The target was the pentacotripeptide-repeat region of a PRORP domain-containing protein from fabids, and the binder was a 76-residue minibinder. Every structure and every effect on binding described here was computed, and none was measured.

Target sequence: MPCLIRFNKKMDNMKVHPDEITYNTLMQGYCREGKVEEARKLLDEMKRRGIKPDHISYNTIISGYSKRGDMKDAFRVRDEMMTTGFDPTILTYNALIQGLCKNREGEHAEELLKEMVSKGITPDDSTYLSIIEAMEKVDDLEENVDK

Starting binder: RRRRLRRKMRRVRGVYRRLLRILINAFRAALRALARAGRNPGPRDRAAARRLRRRLARLTRVFRRVMRRLREEAAQ

The site spanned two target helices and the loops beside them. Its nonpolar surface included Leu113, Val117, Tyr128, Leu129, Ile132 and Met135, bordered by acidic Glu110, Asp125, Glu133 and Glu136. The starting binder laid two helices across it, the first running through positions 8 to 26 and the second through 55 to 69. A script chose the swaps, and each mutant was built on the current lead and compared with it.

L19M+L70E was predicted to bind far worse than the starting design. The binder's Leu19 had rested against target Leu113, and its Leu70 had grazed target Glu136. Neither replacement held a contact, and the binder adopted a different pose. A more flexible chain at 19 or a negative charge near Glu136 could each have been responsible.

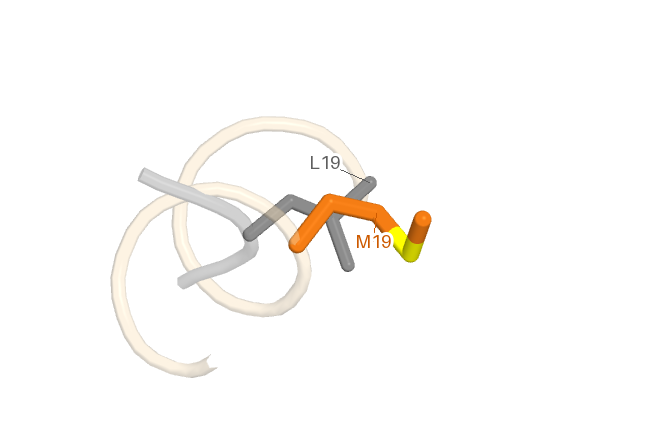
L19M, with the old binder overlaid on the new pose and no target residue near enough to draw; close-ups show old side chains in gray, new ones in orange and target residues in blue. Only one of the repeated predictions is pictured each time, with dashes for its possible hydrogen bonds; a bond that most other predictions lack is treated as absent in the text.

K8R gave a predicted gain and became the current lead. Lys8, on the binder's first helix, had only leaned against target Glu136, whereas Arg8 kept that contact and added a salt bridge. The binder's Leu70 also settled against Glu136. The charge was unchanged, so the benefit probably came from arginine's longer reach and its broad guanidinium group, which pairs well with a carboxylate.

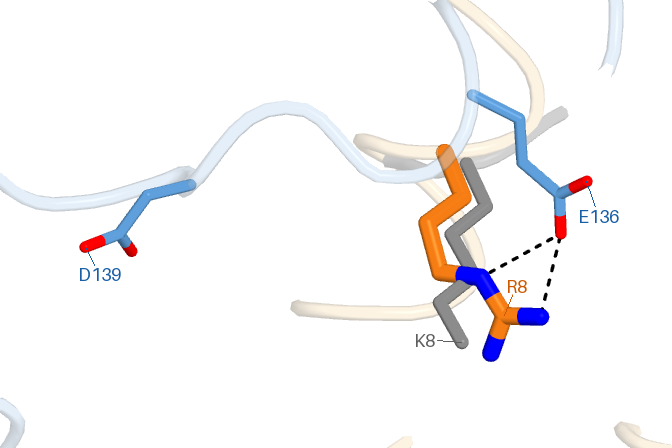
K8R beside target Glu136 and Asp139.

R11G+L59A brought a large predicted loss. In the current lead, binder Arg11 hydrogen-bonded to the backbone of target Met135, Glu136 and Val138, while binder Leu59 lay against target Tyr128. Both smaller residues lost these contacts. The pose shifted, separating binder Arg8 from Glu136 and binder Val12 from target Ile132. With both helices altered, neither swap could be singled out.

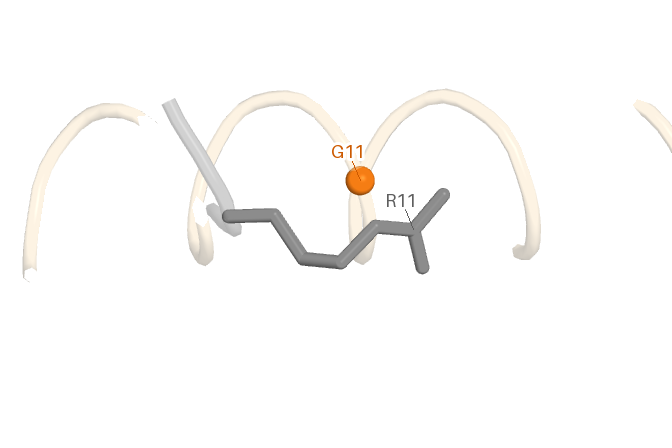
R11G, with the old binder overlaid on the new pose and no target residue within drawing range.

R11G+A29G was also predicted to bind much worse. Gly11 only brushed target Asp139 and offered nothing in place of the arginine's hydrogen bonds. Binder position 29 had no lasting contact as either residue, though glycine might have loosened the first helix. On the second helix, Arg55 no longer nestled against target Thr122.

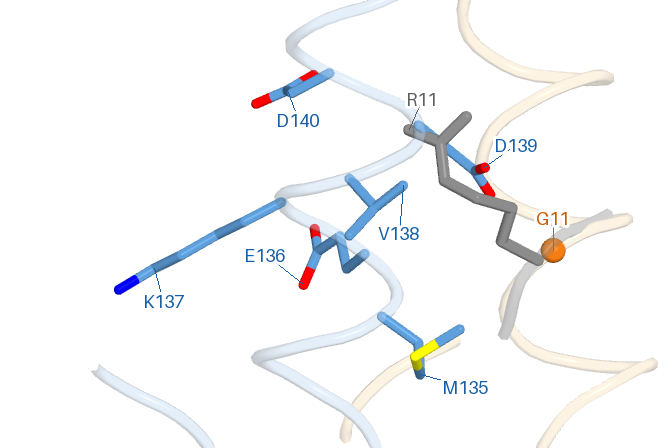
R11G beside the target stretch from Met135 to Asp140.

R11G alone produced a large predicted loss, so removing this arginine was enough to account for the two preceding results. Gly11 made no persistent contact, and a new one between binder Arg7 and target Asp139 did not compensate. Arginine likely suited this spot because it could donate hydrogen bonds to exposed backbone carbonyls at the end of the target helix. Glycine's low helix propensity may have added to the cost.

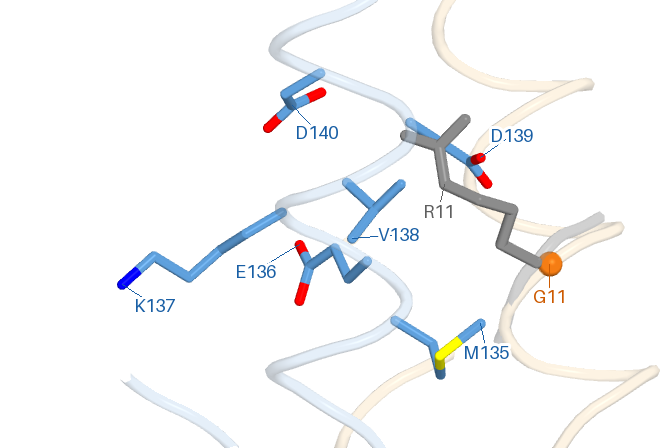
R11G as a single swap, with target Met135, Glu136, Val138 and Asp139 nearby.

R3H+R69K was predicted to bind worse. Binder Arg69 had formed salt bridges with target Glu133 and Glu136, but Lys69 reached only Glu133. His3 gave up a marginal contact with target Asp146, and binder Arg65 picked up a salt bridge to target Asp125. The lost link to Glu136 seemed the likelier cause, although R69K was not tested alone.

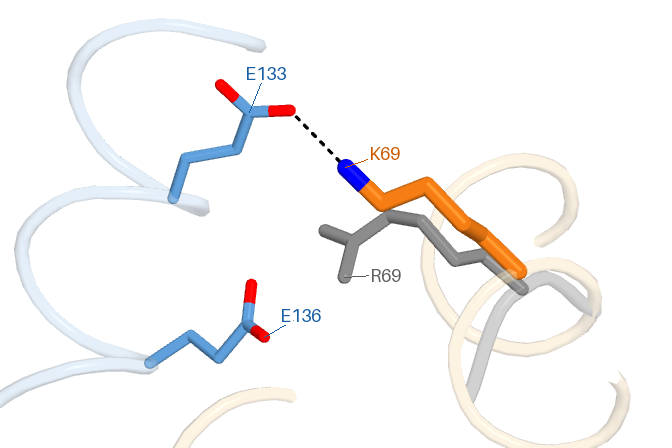
R69K next to target Glu133 and Glu136.

For I22L+R69Y, the predicted loss was large, and the binder could not be placed reliably. Its Ile22 had sat against target Lys114, and its Arg69 had paired with target Glu133 and Glu136. Tyrosine could not supply that positive charge, and leucine changed the branching at 22, but there were no dependable new contacts to show which mattered.

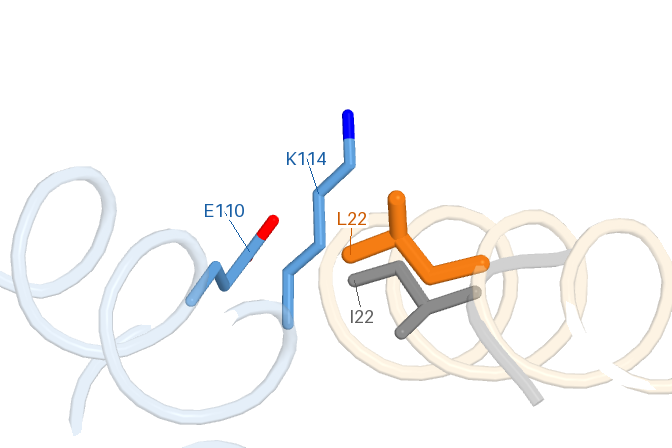
I22L near target Glu110 and Lys114, with the mutant overlaid on the earlier design's pose.

R4K+R8M was predicted to bind far worse, again leaving the pose uncertain. Binder Arg4 had made no regular contact with the target, whereas Arg8 had formed the salt bridge to target Glu136. Methionine is long but uncharged, which made position 8 the stronger suspect without clearing the other swap.

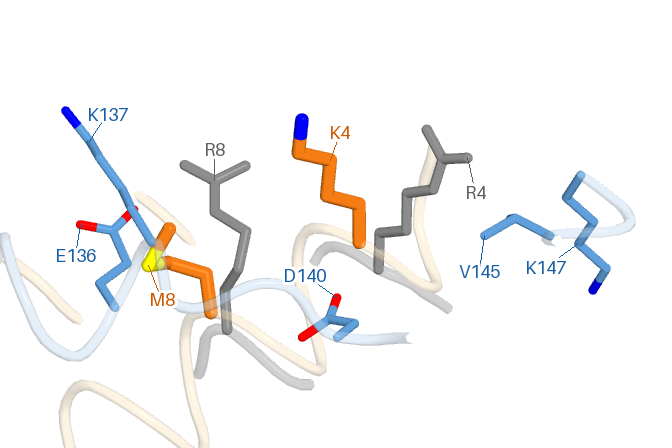
R8M and R4K near target Glu136, Lys137 and Asp140, with the mutant overlaid on the earlier design's pose.

L70D led to a large predicted loss. Leu70, late in the binder's second helix, had lain against target Glu136. Asp70 had no stable contact, and the binder moved to another pose. A carboxylate here would plausibly repel Glu136 while removing nonpolar surface, a reading that also fitted the earlier mutant containing L70E.

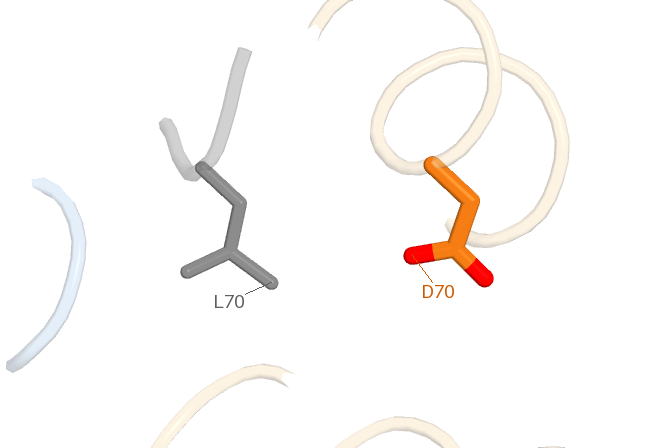
L70D, with the old binder overlaid on the new pose and no target residue close enough to appear.

R58F was predicted to bind much worse. Arg58, on the binder's second helix, had stretched along target Asp124, Asp125 and Tyr128 and formed a salt bridge with Asp125. Phe58 touched only Asp125, and the surrounding contacts rearranged. Binder Leu23 moved from target Val117 to Tyr128, and binder Arg55 lost its hydrogen bond to target Thr122. A rigid, nonpolar ring may have fitted poorly against this acidic edge.

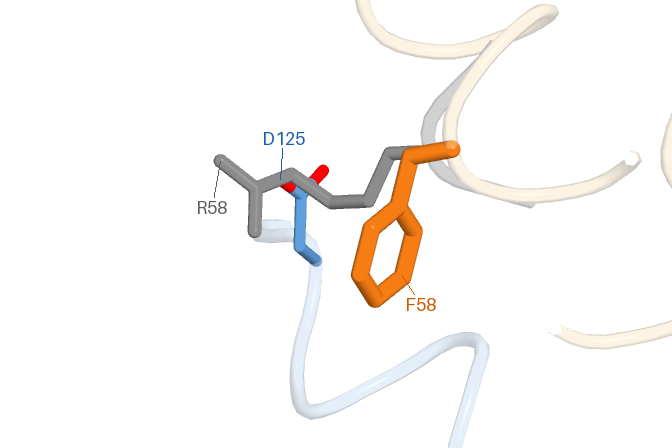
R58F beside target Asp125, with the old binder overlaid on the new pose.

With L19E came a large predicted loss and no trustworthy pose. The binder's Leu19 had met target Leu113 in the nonpolar middle of the site. Glutamate would have to shed water to sit there, and would bring a like charge close to target Glu110, which probably explained the result.

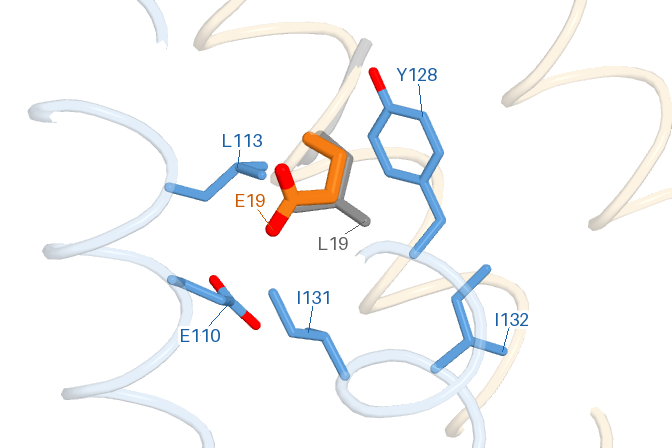
L19E among target Glu110, Leu113, Tyr128, Ile131 and Ile132, with the mutant overlaid on the earlier design's pose.

L19D+F63L likewise was predicted to bind far worse, and its placement remained unresolved. Aspartate replaced the binder's nonpolar contact with target Leu113, while Phe63 on the second helix had only skimmed target Ile132. Given the result for L19E, the acid at 19 was a plausible cause, though F63L may have contributed.

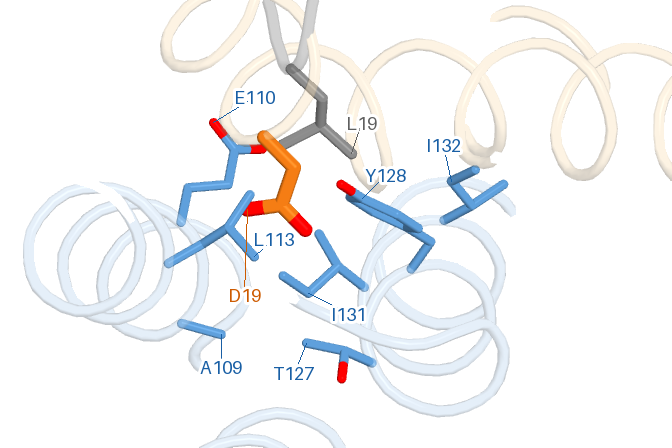
L19D near target Leu113, Tyr128 and Ile132, with the mutant overlaid on the earlier design's pose.

R11S+F63S caused a large predicted loss. Ser11 made none of the arginine's hydrogen bonds to the target backbone, and Ser63 lost the light contact with target Ile132. As the pose shifted, binder Arg8 left target Glu136, Val12 left Ile132, and Arg55 lost its hydrogen bond to Thr122. Serine was probably too short to stand in at 11, while losing the ring at 63 may have disturbed the packing between the binder's helices.

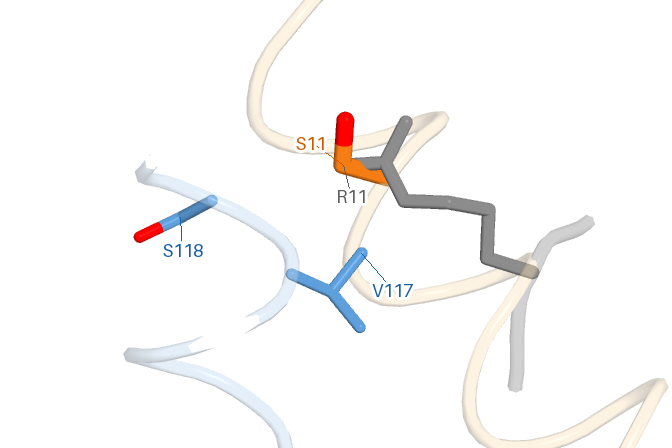
R11S with target Val117 and Ser118, the old binder overlaid on the new pose.

R3K+R7M left predicted binding about the same, and the current lead was kept. Lys3 dropped the faint contact that binder Arg3 had with target Asp146. Met7 lightly met target Glu142, where Arg7 had held no contact. These arginines near the binder's N-terminus appeared to lie outside the working interface.

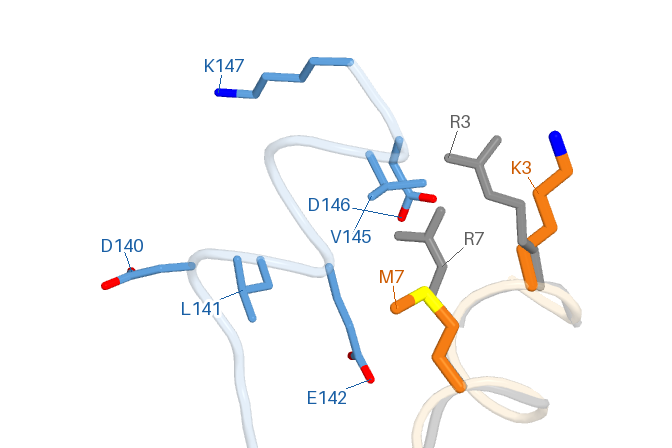
R7M and R3K near target Asp140, Glu142 and Asp146.

R8N was predicted to bind far worse. The short, neutral Asn8 lost the salt bridge to target Glu136 and only grazed Met135 and Val138. The binder slid, with its Val12 leaving target Ile132 and Glu136 for Met135, and its Arg11 giving up the Glu136 backbone while pairing with target Glu107. This suggested that a long, positive side chain at 8 helped hold the first helix in register.

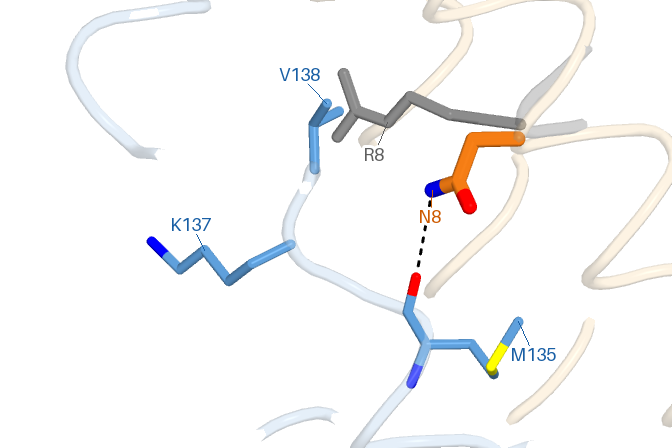
R8N near target Met135, Lys137 and Val138, with the old binder overlaid on the new pose.

L19I+R58G was predicted to bind better and took over as the current lead, retaining Arg8. Binder Ile19 kept the contact with target Leu113 and also reached Tyr128. Gly58 gave up the salt bridge to target Asp125 and barely met that residue or Tyr128. Meanwhile, binder Arg55 gained hydrogen bonds to the backbone of target Val117 and Ile121 and came to rest against Val117.

Isoleucine may have filled the nonpolar patch better, or glycine may have let the second helix settle closer, but neither swap was tested alone. The Arg58 salt bridge was dispensable in this combination, which hinted that the trouble with R58F had come from the ring as well as any loss of charge.

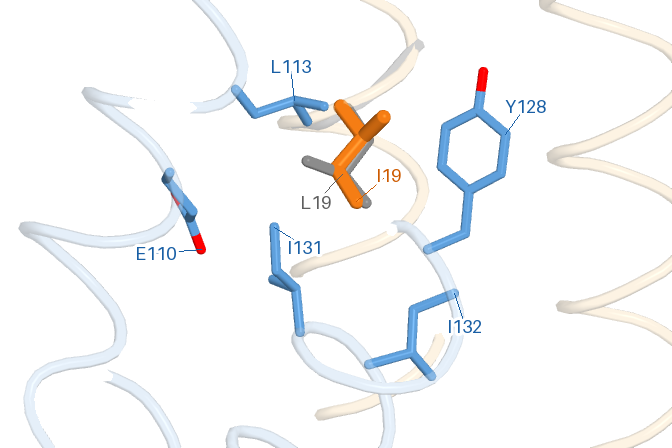
L19I among target Glu110, Leu113, Tyr128, Ile131 and Ile132.

A75L made no appreciable difference to predicted binding and was not carried forward. Position 75 sat near the binder's C-terminus, and neither alanine nor leucine engaged the target. The extra nonpolar surface apparently had nothing to cover.

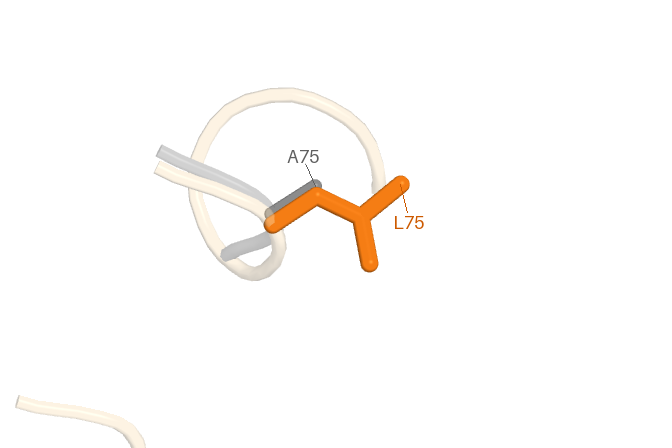
A75L, with no target residue near enough to be shown.

V62Y resulted in a large predicted loss. Val62, on the binder's second helix, had fitted against target Asp125, Tyr128 and Leu129, whereas Tyr62 met Leu129 and Ile132. Binder Val12 lost Ile132, and binder Arg55 left target Val117 for the Pro123 backbone and a salt bridge with Asp125. The ring was probably too large for the space valine had occupied, pushing neighboring contacts out of place.

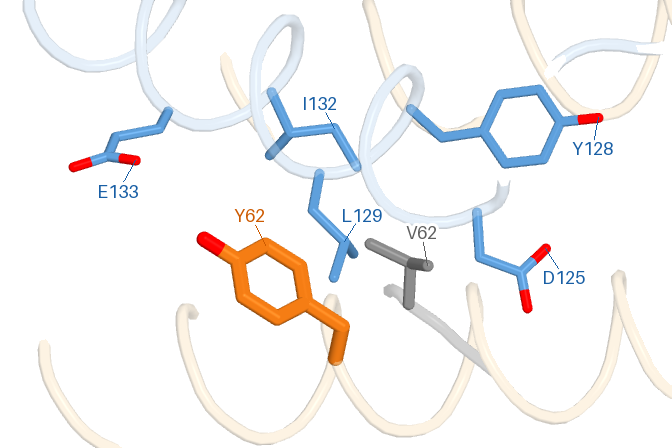
V62Y among target Asp125, Tyr128, Leu129, Ile132 and Glu133.

The best design overall was K8R+L19I+R58G, which had a confidently modelled interface and was predicted to bind better than the starting design.

Final binder: RRRRLRRRMRRVRGVYRRILRILINAFRAALRALARAGRNPGPRDRAAARRLRRRLAGLTRVFRRVMRRLREEAAQ

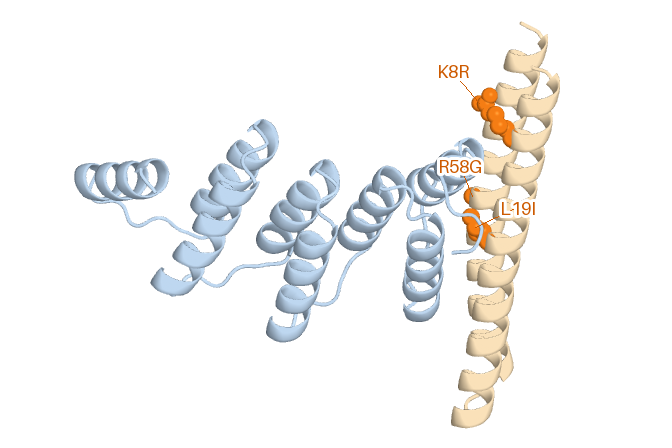
The final complex, with the target in pale blue, the binder in pale orange and the side chains that differ from the start as orange spheres.

The predictions favored a binder with a close-fitting nonpolar center and arginines at the edges. In the center, binder Ile19 covered target Leu113 and Tyr128, and a compact Val62 sat against Asp125, Tyr128 and Leu129. Binder Val12, Val15 and Val66 gathered around target Ile132, and Leu59 met Tyr128, though none of these was changed on its own.

At the edges, the clearest predicted preferences were for binder Arg8 paired with target Glu136, Arg11 bonded to the backbone of Met135 and Glu136, and leucine over aspartate at 70. Arg69, spanning target Glu133 and Glu136, had support only from double mutants. Binder Arg18 at target Glu110, Arg61 at Asp125 and Arg55 along the loop around Thr122 completed the modelled interface but were never varied. Glycine at 58 was favored only in company with Ile19, and positions 3, 7 and 75 tolerated the swaps tried.

The predictions argued against acidic residues at binder positions 19 and 70, aromatic rings at 58 and 62, and short or uncharged replacements for the arginines at 8 and 11.